Q: The target is a YokE-like PH domain-containing protein from Steroidobacteraceae: MSDWPHSVIQAAVLQYIRSHLKQSDWSFTQLGVVHDALARVIQLNPGELCVVSCFIDGQRWYVMTTTRVFGIYRGTRFEFSPLHVRKCIWGDFKQEGRVQIEVAEVQLIGGDKVTLAYEAGFASIAPIYYERFWHTRYPTLPRD

The starting minibinder is: MTFEEFYKKIVSKIKNDKKYKFQDLQKDLDKLQELARKSGEISPEQFMKISGSLIFLYFLSDN

Where do they meet?

A: Binder helices 2 and 3 lie against a largely helical target surface, including Tyr16, His20 and the stretch from Phe122 to Thr136, and reach a target loop carrying Trp90, Phe93 and Lys94. All structures and outcomes here are computed, with no experimental confirmation. Each mutant is compared with its parent, the best binder so far.

Q: What comes of phenylalanine in place of Asp30 and asparagine in place of Gln33, in helix 2?

A: Predicted affinity falls sharply. In the parent, Asp30 forms a salt bridge with target Arg132, and Gln33 hydrogen-bonds to the backbone of target Thr136. The mutant cannot be placed reliably, but losing the charge and shortening the amide could disrupt both links.

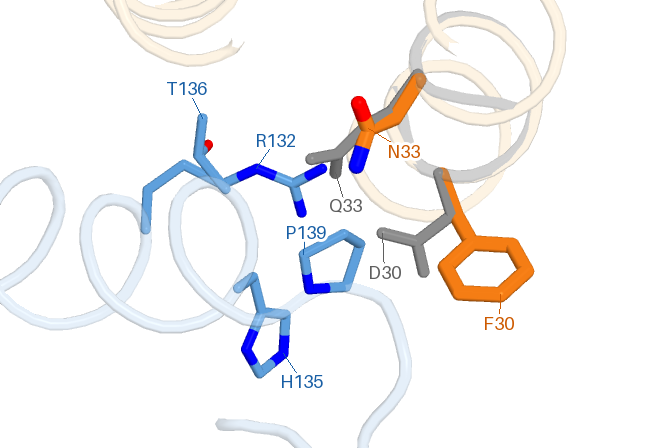
Phe30 and Asn33 overlaid on the parent's pose near target Arg132 and Thr136, with old side chains gray, new ones orange and target residues blue. Only one of the repeated predictions is pictured each time, with dashes for its possible hydrogen bonds; the text counts only contacts that most of the models share.

Q: And isoleucine in place of Phe56 with asparagine in place of Leu60, in helix 3?

A: The pair is predicted to be tolerated, without gain, so the parent stays. Position 56 keeps target His20 but loses Phe122 and Ile125, while Asn60 only grazes Phe122. That hydrophobic packing seems dispensable here.

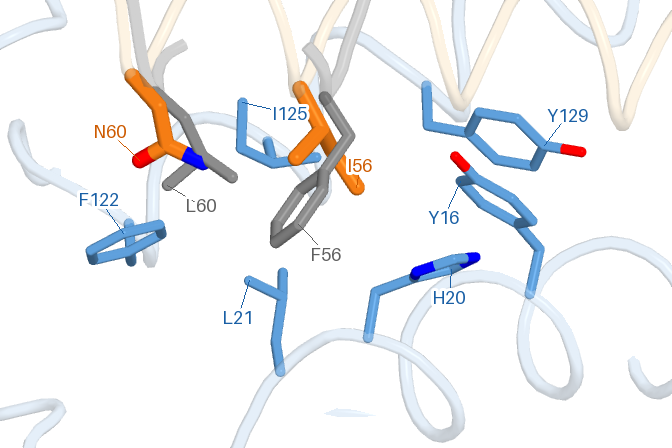
Ile56 and Asn60 with target His20, Phe122 and Ile125.

Q: What about isoleucine in place of Phe59, also in helix 3?

A: Computed binding holds level, and the mutation is not kept. Isoleucine still meets target Phe93, Phe122 and Ile125, though not Lys94 or Gly121, suggesting that a smaller hydrophobic group suffices.

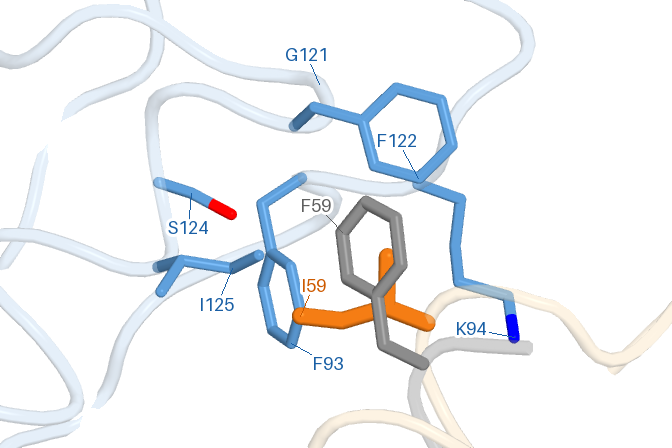
Ile59 with target Phe93, Phe122 and Ile125.

Q: How does tyrosine in place of both Gln33 and the terminal Asn63 fare?

A: It underperforms in silico. Tyr33 preserves the hydrogen bond and packing with target Thr136, and position 63 hardly reaches the target in either form. The contacts leave the decline unexplained.

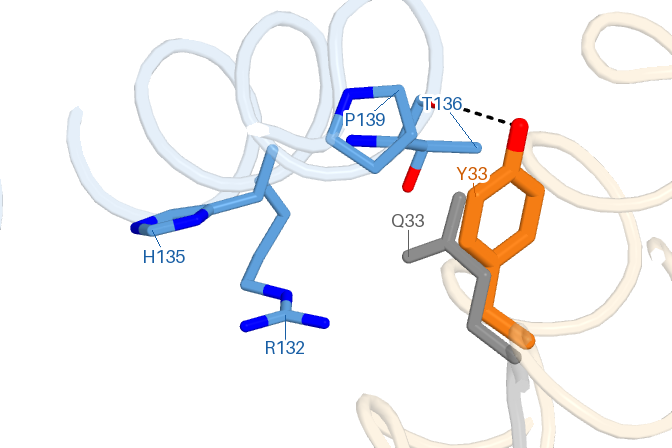
Tyr33 with target His135 and Thr136.

Q: What about leucine in place of both Ile55 and Phe59, in helix 3?

A: Predicted affinity is about the same, so the parent stands. Leu55 rests against target Tyr129 and Arg132 as isoleucine does, and Leu59 retains target Phe93, Phe122 and Ile125. Both positions apparently accept a different hydrophobic shape.

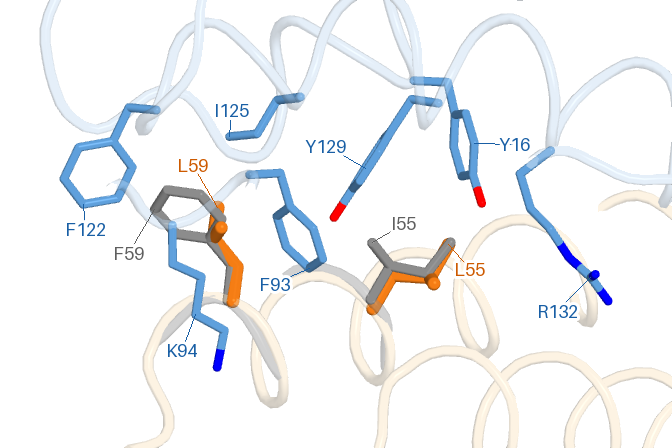
Leu55 and Leu59 with target Phe93, Phe122, Tyr129 and Arg132.

Q: And glutamate in place of Asp30 with leucine in place of Phe56?

A: The modelled interaction gets weaker. Glu30 keeps the salt bridge to target Arg132 and adds a hydrogen bond to His135, while Leu56 loses target Phe122 and Ile125. The Ile56 mutant sheds the same packing harmlessly, so that loss alone is a poor explanation.

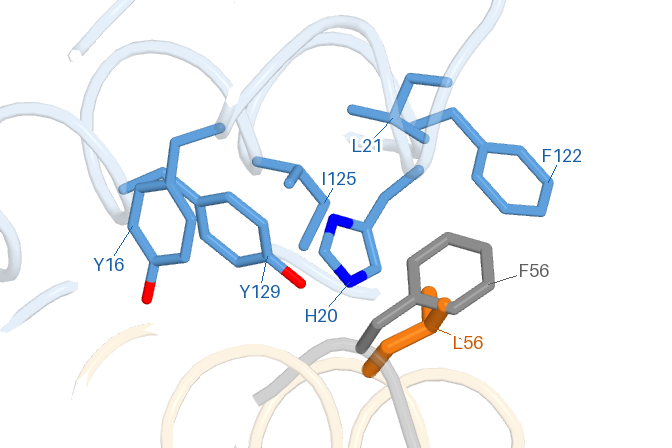
Leu56 with target His20, Phe122 and Ile125.

Q: What happens with asparagine in place of Phe22, in helix 2, and alanine in place of Phe56?

A: Computed binding goes down. Phe22 nestles against target Trp90, Phe93 and Ile128. Asparagine keeps only Phe93 of these, adding a hydrogen bond to the target's Gly91 backbone, and Ala56 touches only target His20. Removing both rings probably sacrifices too much nonpolar contact.

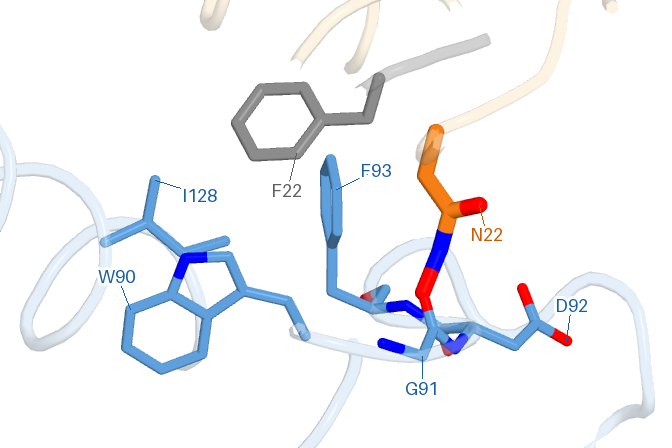
Asn22 with target Trp90, Gly91, Phe93 and Ile128.

Q: How about arginine in place of Phe22 and isoleucine in place of Phe47?

A: This is predicted to be severely damaging, and no dependable complex emerges. Arginine would bring charge into a hydrophobic patch, while isoleucine might disturb helix 3 where Phe47 leans on target Thr136. Either could be responsible.

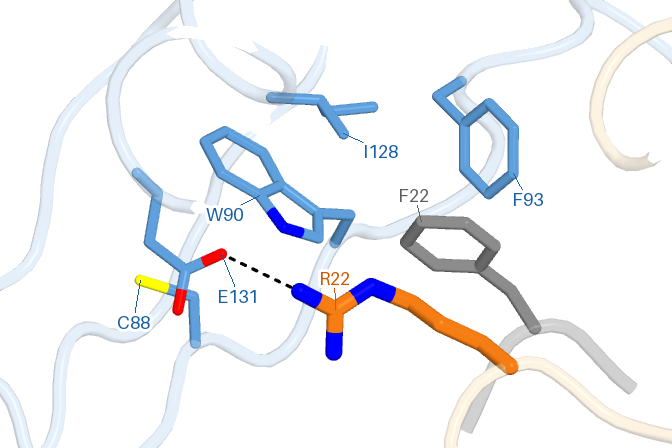
Arg22 with target Trp90, Phe93 and Ile128.

Q: And aspartate in place of Lys27, in helix 2, with tyrosine in place of Phe59?

A: Predicted affinity rises greatly, and this mutant becomes the parent. Lys27 has no stable partner, whereas Asp27 forms a salt bridge with target Lys87, plausibly turning repulsion into attraction. Tyr59 keeps the ring's packing and adds a hydrogen bond to the backbone of target Phe122. Binder Gln23 also settles against target Lys87 and Ile89, though binder Phe56 and Leu60 lose some packing. The mutations' shares cannot be separated here.

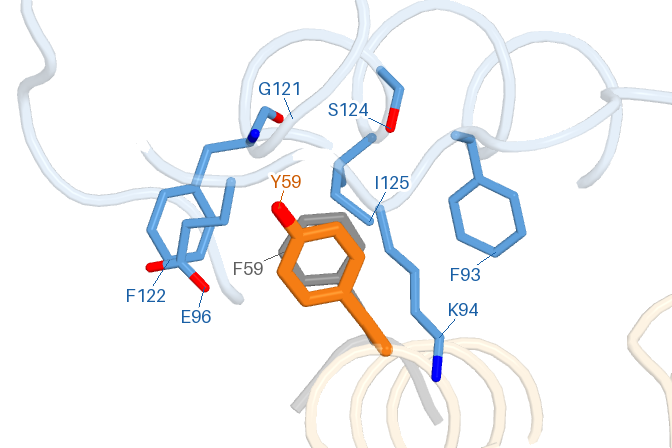
Tyr59 with target Phe93, Lys94 and Phe122.

Q: What about methionine in place of Leu29, in helix 2, and arginine in place of Ile55?

A: Computed binding goes down steeply, leaving the binder's placement uncertain. Both original side chains press against target Arg132, with Ile55 also meeting target Tyr129. A new arginine there may be repelled, although methionine could contribute too.

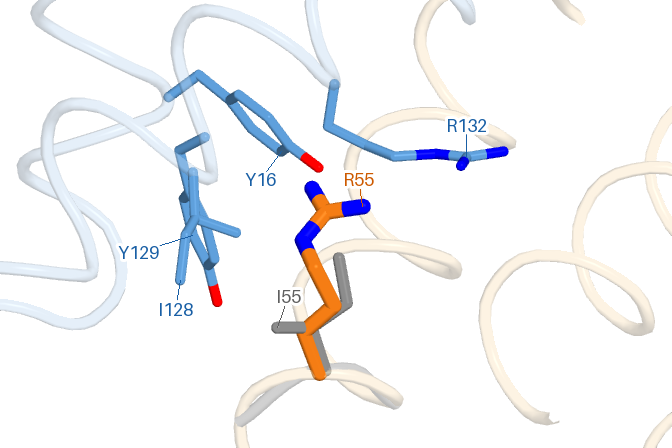
Arg55 overlaid on the parent's pose near target Tyr129 and Arg132.

Q: How does leucine in place of Met48, in helix 3, fare?

A: It outperforms in silico and is carried forward. Both residues contact target Tyr16, Phe133 and Thr136 and hydrogen-bond to Tyr16 through their backbone. The contacts show no reason for the gain, though the less flexible leucine may fit this aromatic surface more readily.

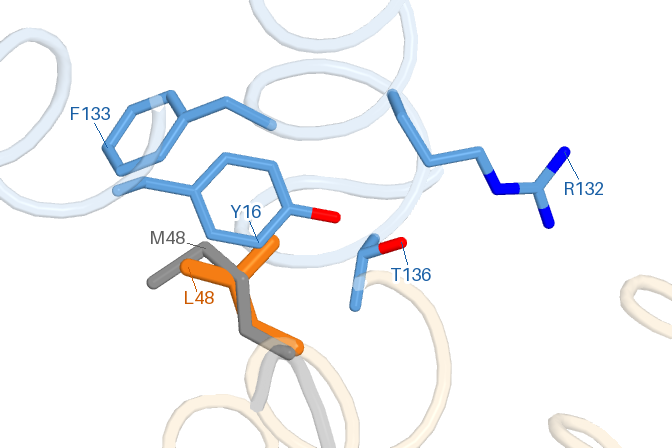
Leu48 with target Tyr16, Phe133 and Thr136.

Q: What happens with lysine in place of Asp27 and phenylalanine in place of Tyr59?

A: Predicted affinity falls. Restoring the starting residues removes the salt bridge to target Lys87 and the hydrogen bond to target Phe122. Asp27 and Tyr59 stay, supported again as a pair.

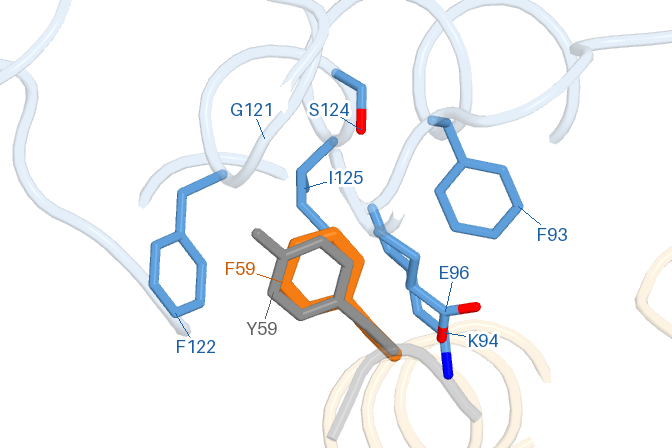
Phe59 with target Phe93, Lys94 and Phe122.

Q: And tryptophan in place of Pro44 with aspartate in place of Ser53, both in helix 3?

A: The modelled interaction gets stronger, and both mutations join the parent. The old residues merely brush the target. Trp44 spreads across target Trp4, Phe133 and Arg137, while Asp53 hydrogen-bonds to target His20. The broad ring, the new polar link or both may account for the gain.

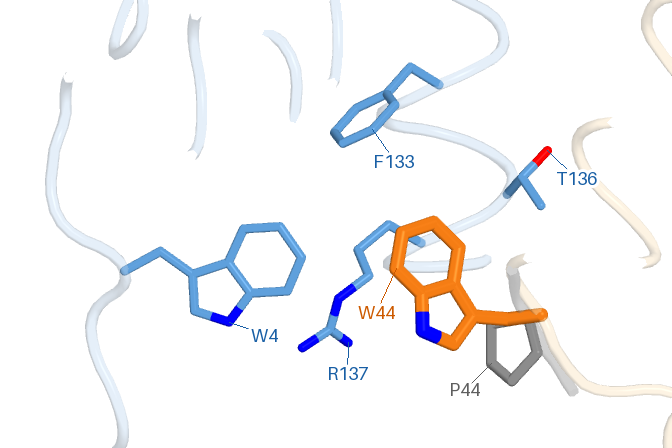
Trp44 with target Trp4, Phe133 and Arg137.

Q: What about lysine in place of Gln26 and glutamate in place of Asp30, in helix 2?

A: That mutant underperforms in silico. Lys26 preserves a hydrogen bond to the backbone of target Cys88, and Glu30 keeps the one that Asp30 now makes to target His135. However, the salt bridges to target Arg132 and Lys87 both disappear, along with some packing by binder Gln23 and Leu29. The longer side chains may unsettle this face of the helix.

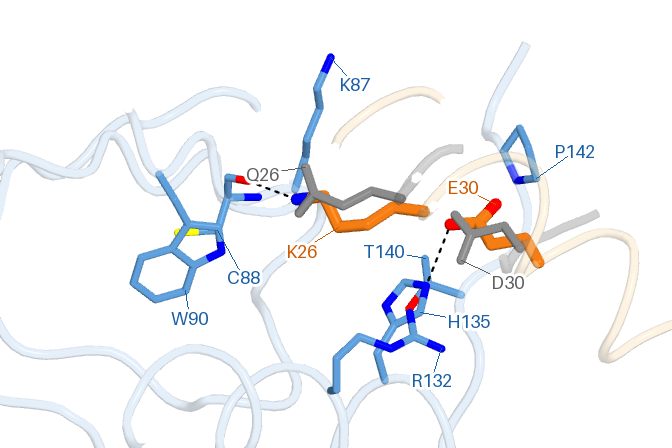
Lys26 and Glu30 with target Lys87, Cys88, Arg132 and His135.

Q: And arginine in place of Gln26 with proline in place of Asp30?

A: The modelled interaction gets much weaker. Arg26 trades the bond to target Cys88 for a salt bridge with target Glu131, but sits near the like-charged Arg132. Pro30 makes no lasting contact, and binder Asp27 loses target Lys87. Proline, lacking a backbone amide hydrogen, may also distort the helix.

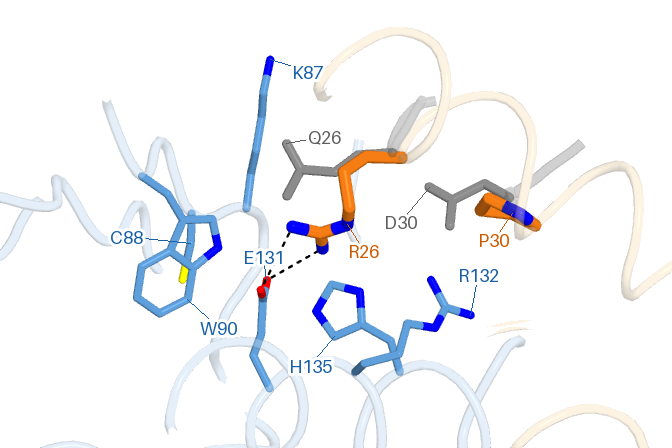
Arg26 and Pro30 with target Cys88, Glu131 and Arg132.

Q: How does isoleucine in place of Tyr59 fare?

A: Computed binding is essentially unchanged, so tyrosine stays. Isoleucine loses the hydrogen bond but lies against target Phe93, Phe122 and Ile125, while binder Phe56 and Leu60 regain packing. Either that compensates, or the bond matters little and Asp27 supplies much of the earlier gain.

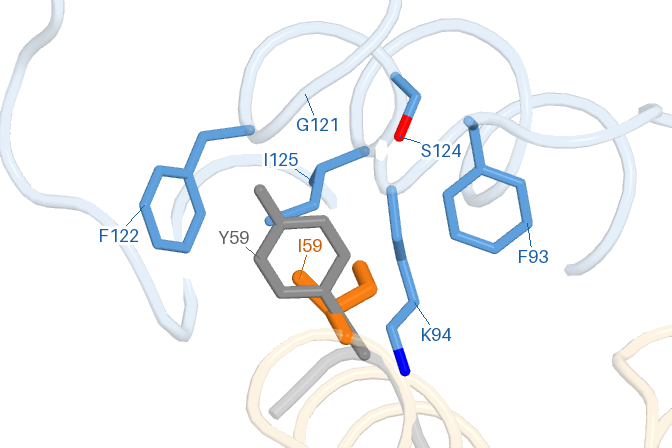
Ile59 with target Phe93, Phe122 and Ile125.

Q: What about arginine in place of Ser51 and alanine in place of Gly52, in helix 3?

A: Together they are predicted to be highly damaging, with no trustworthy bound arrangement. In the parent, Ser51 hydrogen-bonds to target Tyr16, and the Gly52 backbone bonds to target Tyr16 and Tyr129. Extra bulk at either position could prevent that close approach.

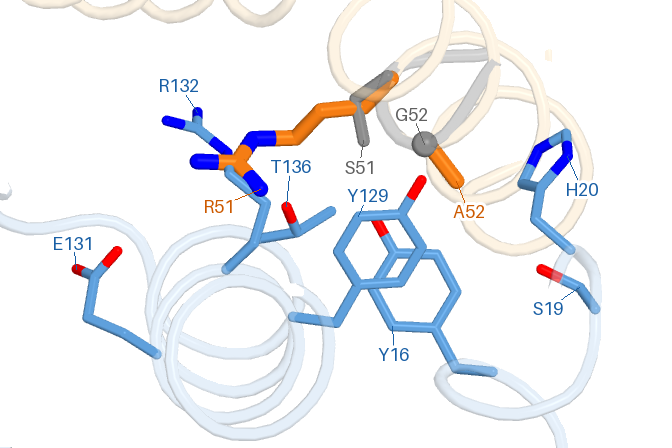
Arg51 and Ala52 overlaid on the parent's pose near target Tyr16 and Tyr129.

Q: Which design comes out best overall?

A: The one carrying Asp27, Trp44, Leu48, Asp53 and Tyr59. Its interface is confidently modelled, and its predicted binding is far stronger than at the start: MTFEEFYKKIVSKIKNDKKYKFQDLQDDLDKLQELARKSGEISWEQFLKISGDLIFLYYLSDN

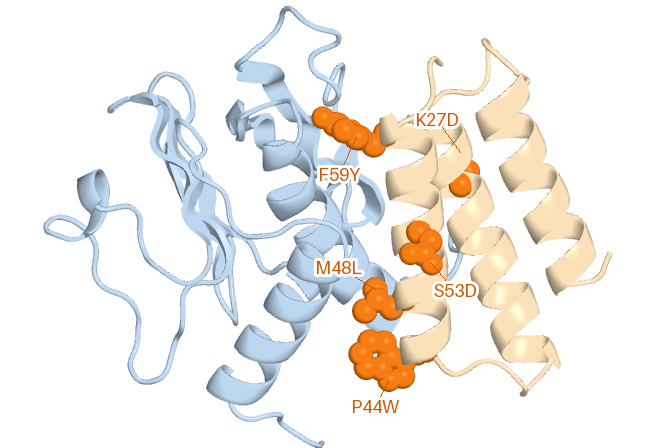
The final complex, with the target pale blue, the binder pale orange and the mutated side chains as orange spheres.

Q: So what does this target want from a binder?

A: The predictions favor hydrophobic packing flanked by acidic residues. On helix 2, that means aspartates at 27 and 30 facing target Lys87 and Arg132, glutamines at 26 and 33 bonding to the target backbone, and Phe22 against target Trp90 and Phe93.

On helix 3, they favor Leu48 against target Tyr16 and Phe133, Trp44 together with Asp53, small residues at 51 and 52, and an aliphatic side chain at 55. Position 59 accepts aromatic or aliphatic groups.

They disfavor mutants that put polar residues at 22, positive charge near target Lys87 or Arg132, proline at 30, or bulk at 51 and 52. Those warnings come from paired mutations, so blame on any single residue remains an inference.